# Fitting a nanobody to the helices and loops of a DinB-like protein

How can one binding surface suit both oily and charged partners? The site considered here, on a DinB-like domain-containing protein from Halobacillus, sets aromatic and aliphatic side chains beside arginines and an acidic loop. A nanobody (VHH) must cover the nonpolar patches while satisfying the polar groups it buries along with them.

Target sequence: MTMREVFLDQLAAIYDENNWFVCYEMSIQDLEDYQVHERPDDEQTHSIAELLNHLYFYNYRYLCRFRGEEIDELPRYYDTFQDHGTLSWRQVAASNSVVLSEFRKEIKRCSDEKLEKWATTLSHLFIHNAYHIGQVVHIRKQFGTWSLSPVVRG

Starting nanobody: QVQLQESGGGLVQAGGSLRLSCAKSGRTSDILVDGWFRQAPGKEREFVAAINENPLARNYADSVKGRFTILRDKGMNTAYLQMNSLEPEDTAVYYCAASENPLFKEELFQFWGQGTQVTVSS

Co-folded model of the target and the binder:
């Protein structure tokens, strides 16, 4: 198994293919507007909408870097859990899917040299996605909005 | 439907500056990316610059990096292209474009203006 094949397998696991845990697409399936804005644990835990903003922020900016596109420096104390614009949570969720799909295409076509240079960064980005997907599913279970029965290994 | 209208084109001497504007009207709430393209006579249309403000990122063609800046005034639904240190090779019709997709790929731009002429004399 090549490094490329390993990263494509990990990307699928966090994006659109249930494996040991539910993927991103499954984690947000059937969510409604009223389910995504409440912060659990007396406001100590981010809401699902805030977690989606956070995932989209990092996935998008790292895709830009991977493609060689320039990104602006962040303002001091930039809050990555806020949308900082007028996007709805549905627009953020759909945009994150577009970003992950494009990342798959980029990893498939990039040189082995680029993949080696990016290996540590991709590893951490995918772990970061898995971490927050777990939070989304946990919050849904806390609020009783998890009715899916996905087939997973773990 | 989204409608785009460029303004600010014209004739300028080499080394000079121009600022292009792109006013958007219609159903603009779904627009994620603003872009600028240009086409010189007898050549294919080429990418110049694009901006996504959430999350904030800008992209520029290598030929314009350091000289051109793309800006957005979200309160006015307007994108700008500040063009400095203009060269005769920058002479082209400049088109603004917009996309409901967060990516900077040319084929994803859905809405286009009619273009504004920029002519840089030596």
């Amino acid at each position: 198994m090549t490094m490329r094949e390993v990263f494509l397998d990990q990307l699928a696991a966090i994006y659109d293919e249930n494996n040991w845990f539910v993927c991103y697409e499954m984690s947000i399936q059937d969510l409604e507007d009223y389910q995504v804005h409440e912060r659990p644990d007396d406001e100590q835990t981010h809401s699902i909408a805030e977690l989606l903003n956070h995932l989209y922020f990092y996935n998008y900016r790292y895709l830009c870097r991977f493609r060689g596109e320039e990104i602006d420096e962040l303002p001091r104390y930039y809050d990555t859990f806020q949308d900082h614009g007028t996007l709805s949570w549905r627009q953020v969720a759909a945009s994150n899917s577009v970003v992950l799909s494009e990342f798959r295409k980029e990893i498939k076509r990039c040189s082995d040299e680029k993949l080696e240079k990016w290996a540590t960064t991709l590893s951490h980005l995918f772990i970061h996605n898995a971490y927050h997907i777990g939070q989304v599913v946990h919050i849904r279970k806390q609020f009783g909005t998890w009715s899916l029965s996905p087939v997973v290994r773990g | 439907q989204v409608q785009l209208q460029e303004s600010g084109g014209g004739l300028v001497q080499a080394g000079g500056s121009l600022r292009l504007s792109c006013a958007k009207s219609g159903r603009t709430s779904d627009i994620l990316v603003d872009g600028w393209f240009r086409q010189a006579p007898g050549k294919e249309r080429e990418f110049v610059a694009a901006i996504n403000e959430n999350p904030l990122a800008r992209n520029y063609a290598d030929s314009v990096k350091g000289r051109f800046t793309i800006l957005r005034d979200k309160g006015m639904n307007t994108a700008y292209l500040q063009m400095n240190s203009l060269e005769p090779e920058d002479t082209a019709v400049y088109y603004c474009a917009a996309s409901e997709n967060p990516l900077f790929k040319e084929e994803l731009f859905q809405f286009w203006g009619q273009g504004t002429q920029v002519t840089v004399s030596s």

All structures here are computed, and every effect on binding is inferred from those models, not measured. Numbering runs sequentially along each chain and follows no antibody scheme. Each mutant is compared with the parent sequence, meaning the best design up to that point.

## CDR1 and target Q91

D30E leaves predicted affinity about the same. Binder D30 hydrogen-bonds to Q91 on a target helix, and glutamate does likewise. The extra methylene seems to matter little when the same carboxylate reaches the same partner, and the parent sequence stays.

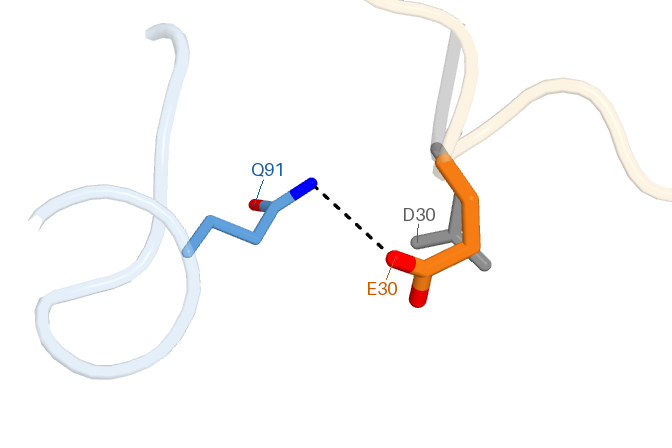
D30E beside target Q91, with the old side chain in gray, the new one in orange and target residues in blue. Dashes in these pictures mark polar contacts in a single prediction; the text goes by what most predictions agree on, which may be fewer bonds.

S29H also performs much like the parent in silico and is not kept. The binder's serine only grazes target Q91, whereas the histidine mutant forms a backbone hydrogen bond with it. A main-chain bond needs no particular side chain, so the imidazole may have little to offer.

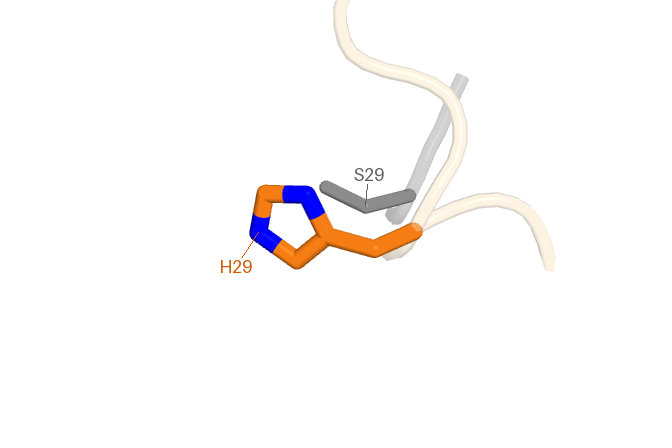
S29H, with no target residue near enough to be drawn.

## CDR2 and the acidic loop

With L56G, predicted affinity is higher. The CDR2 leucine lies against target D72 and makes a backbone hydrogen bond to target R61. Glycine keeps that bond and replaces the side-chain contact with a hydrogen bond between its own backbone and that of D72. Binder P55 also gains a backbone bond to R61, while binder N54 leaves target L87. Leucine is a poor companion for an aspartate, and the flexibility of glycine probably lets the main chains meet. L56G enters the parent sequence.

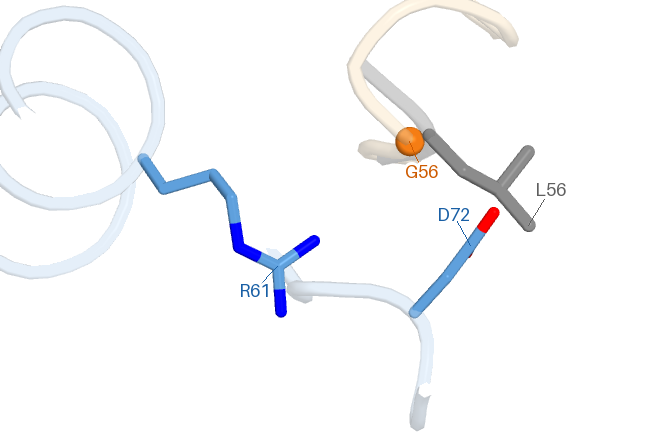
L56G with target R61 and D72.

R58K underperforms in silico. Binder R58 ties CDR2 to the acidic loop through a salt bridge with target D72 and a main-chain hydrogen bond with target E70. Lysine makes neither and only skims the loop. Positive charge alone is evidently insufficient, perhaps because arginine's longer reach and flat guanidinium group fit the carboxylate better.

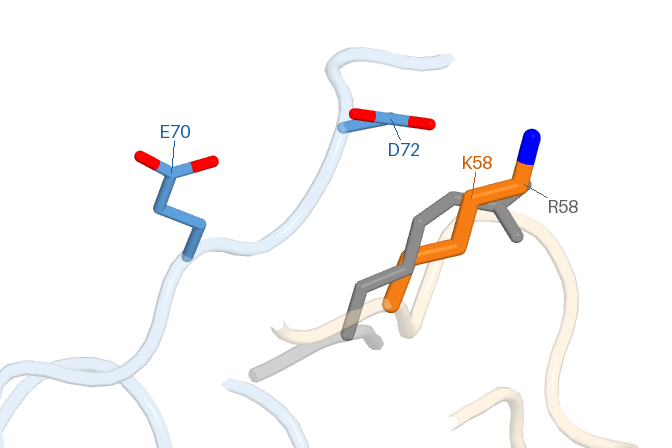
R58K with target E70 and D72.

Predicted affinity is lower for R58Y too. Tyrosine preserves the main-chain bond to target E70 and rests against E70 and D72, but it cannot form a salt bridge. Binder S29 also loses the backbone bond to target Q91 that it has in the current parent. Both swaps at position 58 give up the ion pair with D72, which makes that the likeliest cause. Arginine stays.

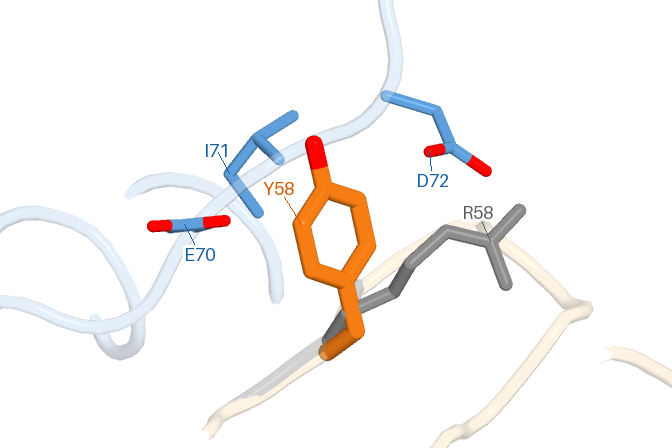
R58Y with target E70, I71 and D72.

## Around the helical face

N101L, in CDR3, lowers predicted affinity and is dropped. Asparagine and leucine both make only marginal contact with target V98, so the direct contacts do not explain the result. Other parts of the binder shift: P55 loses its hold on target R61, while N54 gains contacts with target Y56 and L87. The swap may act indirectly, through loop shape.

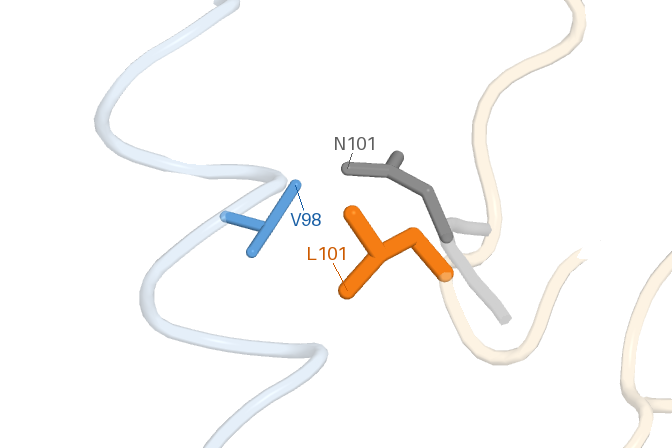
N101L near target V98.

The A57L mutant underperforms by a wide margin in silico. The small CDR2 alanine sits against target Y60 and C64, and leucine keeps both while also reaching I71. Its neighbours fare less well: binder P55 loses close contact with target Y56 and R61, and binder N54 loses its bond to the backbone of target D83. Although the surroundings suit a nonpolar group, the added bulk probably pushes the loop out of place.

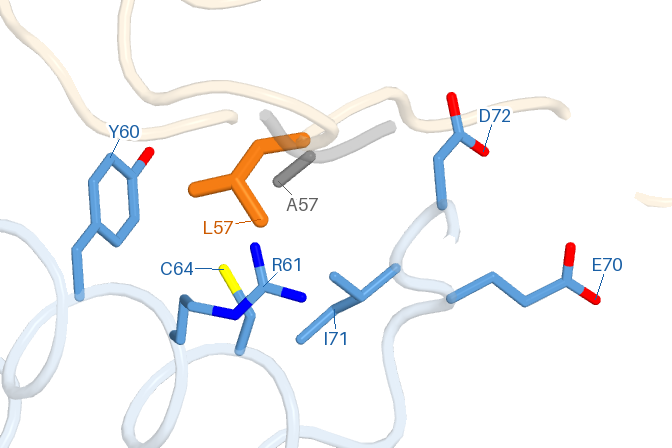
A57L among target Y60, R61, C64 and I71.

For L32W, predicted affinity is far lower. The CDR1 leucine makes a simple nonpolar contact with target L87. With tryptophan, no reliable arrangement of the complex emerges, so its contacts cannot be described. The indole may be too large for the space, though that is conjecture. Leucine is retained.

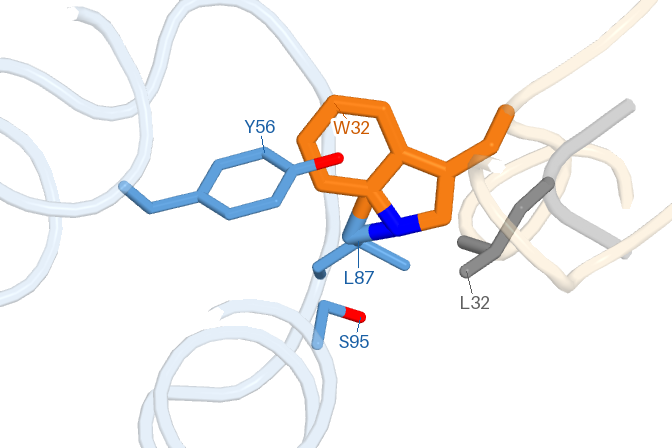
L32W with target Y56, L87 and S95.

A57M brings a large drop in predicted affinity. Methionine touches target Y60, R61 and I71 but gives up alanine's contact with C64. Binder N54 again loses its bond to target D83, and binder P55 loses both its packing and its backbone bond with R61. Since a flexible chain fares poorly just as a branched one does, size is the probable difficulty. The parent keeps A57.

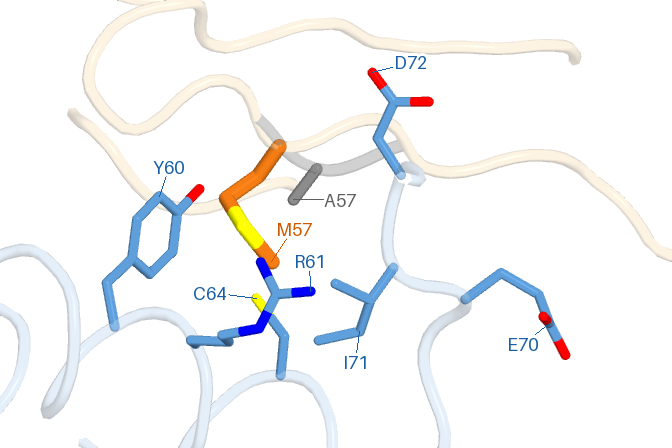
A57M among target Y60, R61, C64 and I71.

## CDR3 and CDR2 on either side of target Y60

F104L outperforms the parent in silico. Both side chains at this CDR3 position lie against target E69, so the visible differences are elsewhere. Binder K105 settles against target R67 and E102 and is no longer close to the like charge of the target's own K105. Binder L32 and A57 lose contact with target L87 and Y60, respectively. The smaller leucine may let CDR3 seat more comfortably, and F104L joins L56G in the parent sequence.

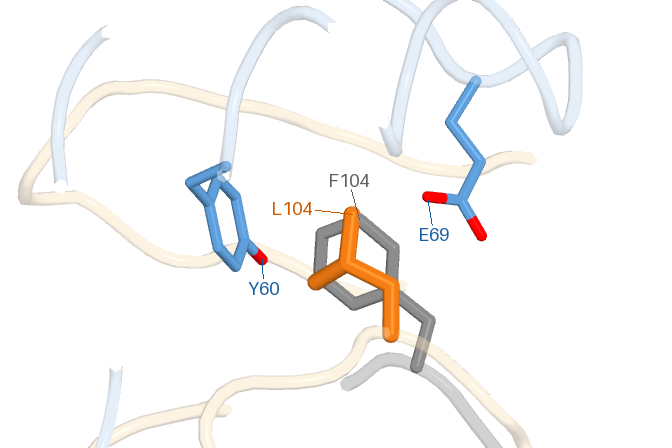
F104L with target Y60 and E69.

L104P sends predicted affinity far lower. Where leucine leans on target E69, proline only brushes E69 and Y60, and binder K105 loses its packing against target E102. Binder L32 and A57 recover their contacts, to no avail. Proline is short, constrains the main chain and has no amide hydrogen, any of which could unsettle CDR3.

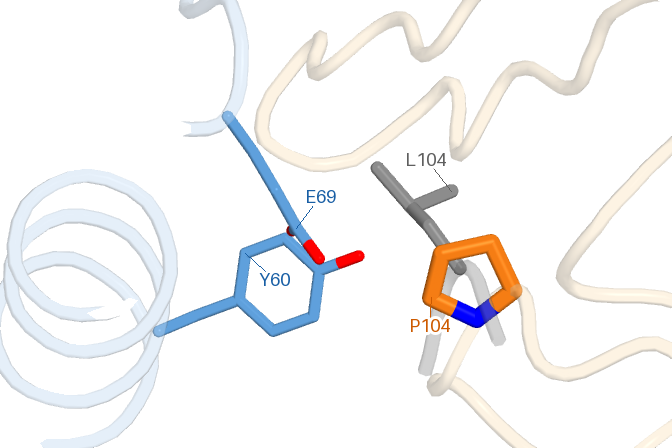
L104P with target Y60 and E69.

N54V makes no clear difference to predicted affinity. The CDR2 asparagine has a backbone hydrogen bond to target Y56, a bond to the backbone of D83 and contact with L87. Valine exchanges all of these for contact with target H84, while binder L32 returns to L87. This spot seems to accept either polar or nonpolar contacts, and the parent is unchanged.

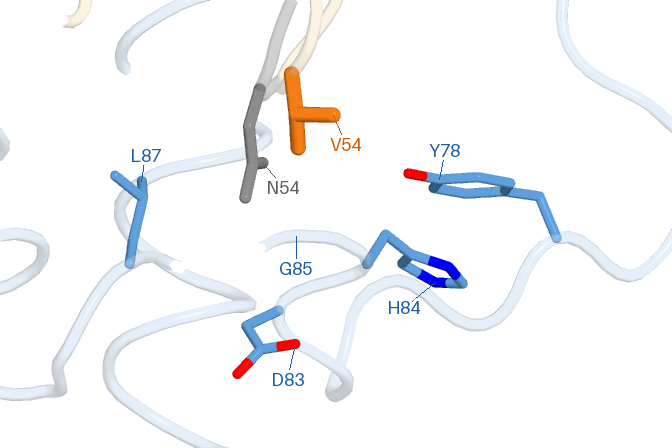
N54V beside target D83, H84, G85 and L87.

The L104I mutant underperforms in silico. Isoleucine gives up leucine's contact with target E69 and only grazes Y60 and R67, while binder K105 loses its packing against target R67 and E102. Because the two residues are isomers, shape is the likely issue: isoleucine branches nearer the backbone, which changes both its reach and the conformations the loop prefers.

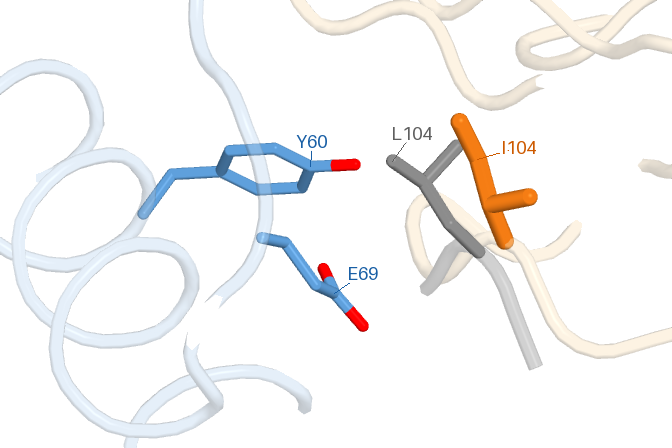
L104I with target Y60 and E69.

With L104R, predicted affinity falls sharply. In place of leucine's simple contact with target E69, arginine forms a salt bridge to it and hydrogen bonds to target Y60 and the backbone of E70. However, binder R58 loses its own main-chain bond to E70, and the binder's framework Y60 comes away from that residue. The new arginine may compete with CDR2 for the acidic loop, and confining a charge carries a cost in lost hydration. Leucine remains.

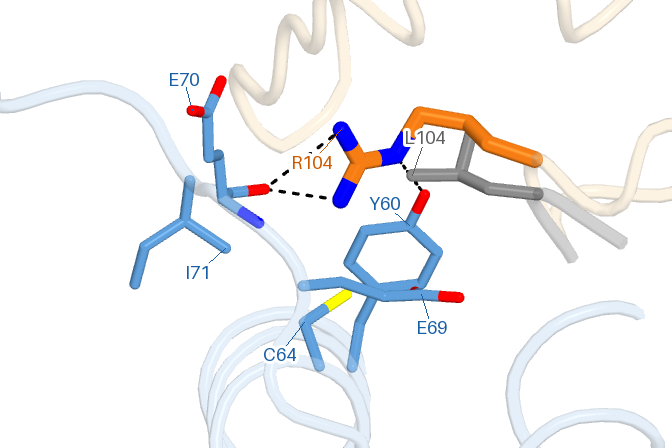
L104R with target Y60, E69 and E70.

L103V gives lower predicted affinity and is set aside. The CDR3 leucine spans V98 and E102 on a target helix, but the shorter valine reaches only E102. Binder G56 also loses its backbone bond to target R61. The missing nonpolar contact with V98 is a plausible cause.

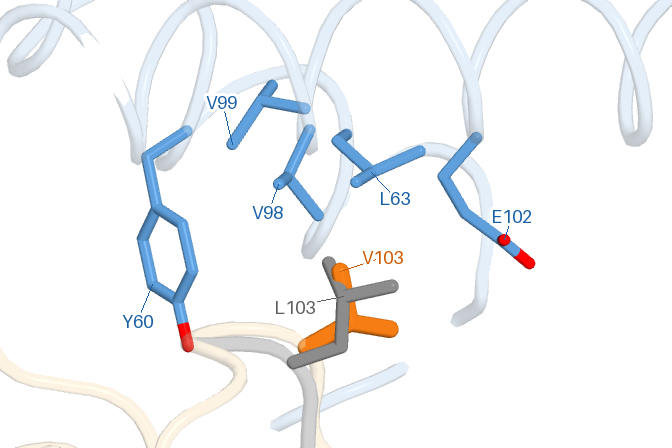
L103V beside target V98, V99 and E102.

P55G is roughly level with the parent in silico and is not adopted. The CDR2 proline nestles among target Y56, F57, Y60 and R61, with a backbone bond to R61. Glycine keeps only faint contact with Y60 and R61, and binder G56 loses its bond to R61, although binder A57 regains target Y60. The contacts do not explain why so much can be lost at so little cost, but they caution against assuming that a well-surrounded residue is indispensable.

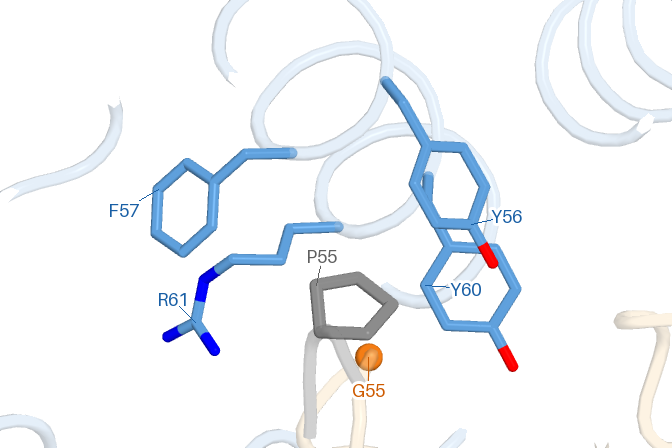
P55G with target Y56, F57, Y60 and R61.

Predicted affinity rises with P55M. Methionine keeps proline's contacts with target Y56 and Y60 and the backbone bond to R61, but no longer lies against F57 or R61. Binder A57 regains target Y60, while binder N52 and N54 lose hydrogen bonds to target Y56 and D83, respectively. These changes do not by themselves account for the gain. One possibility is that a pliable, sulfur-containing chain fits the tyrosine rings better than proline does, an option glycine lacks. P55M is carried into the parent sequence.

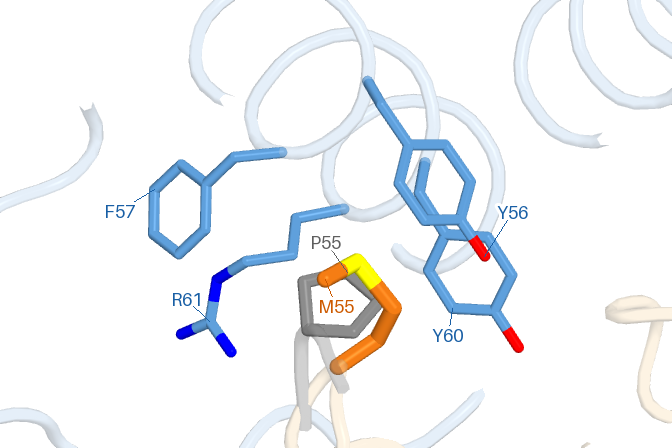
P55M with target Y56, F57, Y60 and R61.

L104I, now on the parent carrying M55, again underperforms in silico. Isoleucine makes a backbone hydrogen bond to target R67 but loses leucine's contact with E69. Binder K105 no longer rests on R67, and binder Y60 leaves target E70. The same outcome in both backgrounds supports the inference that leucine's shape matters here.

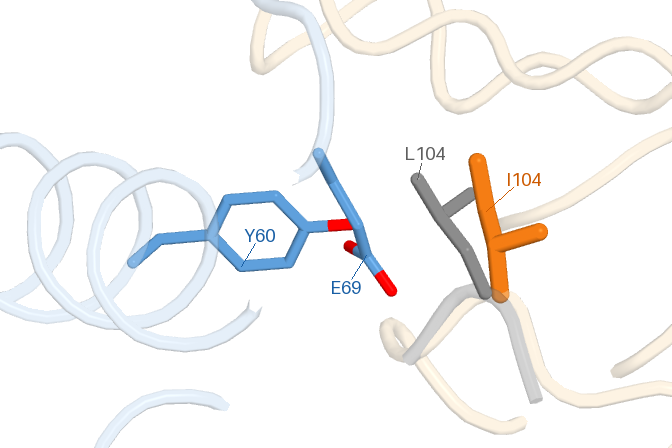
L104I in the M55 background, with target Y60 and E69.

## The resulting complex

The best design is P55M/L56G/F104L. It far outperforms the starting nanobody in silico, and its interface is predicted with confidence.

Final sequence: QVQLQESGGGLVQAGGSLRLSCAKSGRTSDILVDGWFRQAPGKEREFVAAINENMGARNYADSVKGRFTILRDKGMNTAYLQMNSLEPEDTAVYYCAASENPLLKEELFQFWGQGTQVTVSS

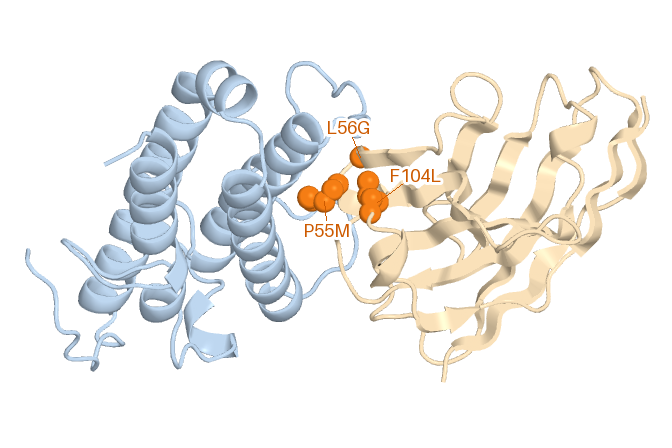
The whole final complex, with the target in pale blue, the binder in pale orange and the side chains that differ from the start as orange spheres.

## What this target asks of a binder

The predictions favor an interface carried by CDR2 and CDR3. In CDR2, they favor methionine at 55 against target Y56 and Y60, glycine at 56 for main-chain pairing with target D72, a small alanine at 57, and arginine at 58 to bind the backbone of target E70 and the charge of D72.

In CDR3, they favor leucine at 103, long enough to reach target V98, and leucine at 104 against target E69. Binder N52 and P102 hydrogen-bond to target Y60, and binder K105 pairs with target E102 despite lying near R67 and R109, but none of these three was varied. Positions 29, 30 and 54 tolerate the swaps tried.

The models argue against bulk at 57, tryptophan at 32, lysine or tyrosine at 58, leucine at 101, valine at 103, and proline, isoleucine or arginine at 104. Extra contacts, even a salt bridge, are no guarantee of higher predicted affinity. This site appears to reward side chains that fit while leaving the neighbouring loops well seated.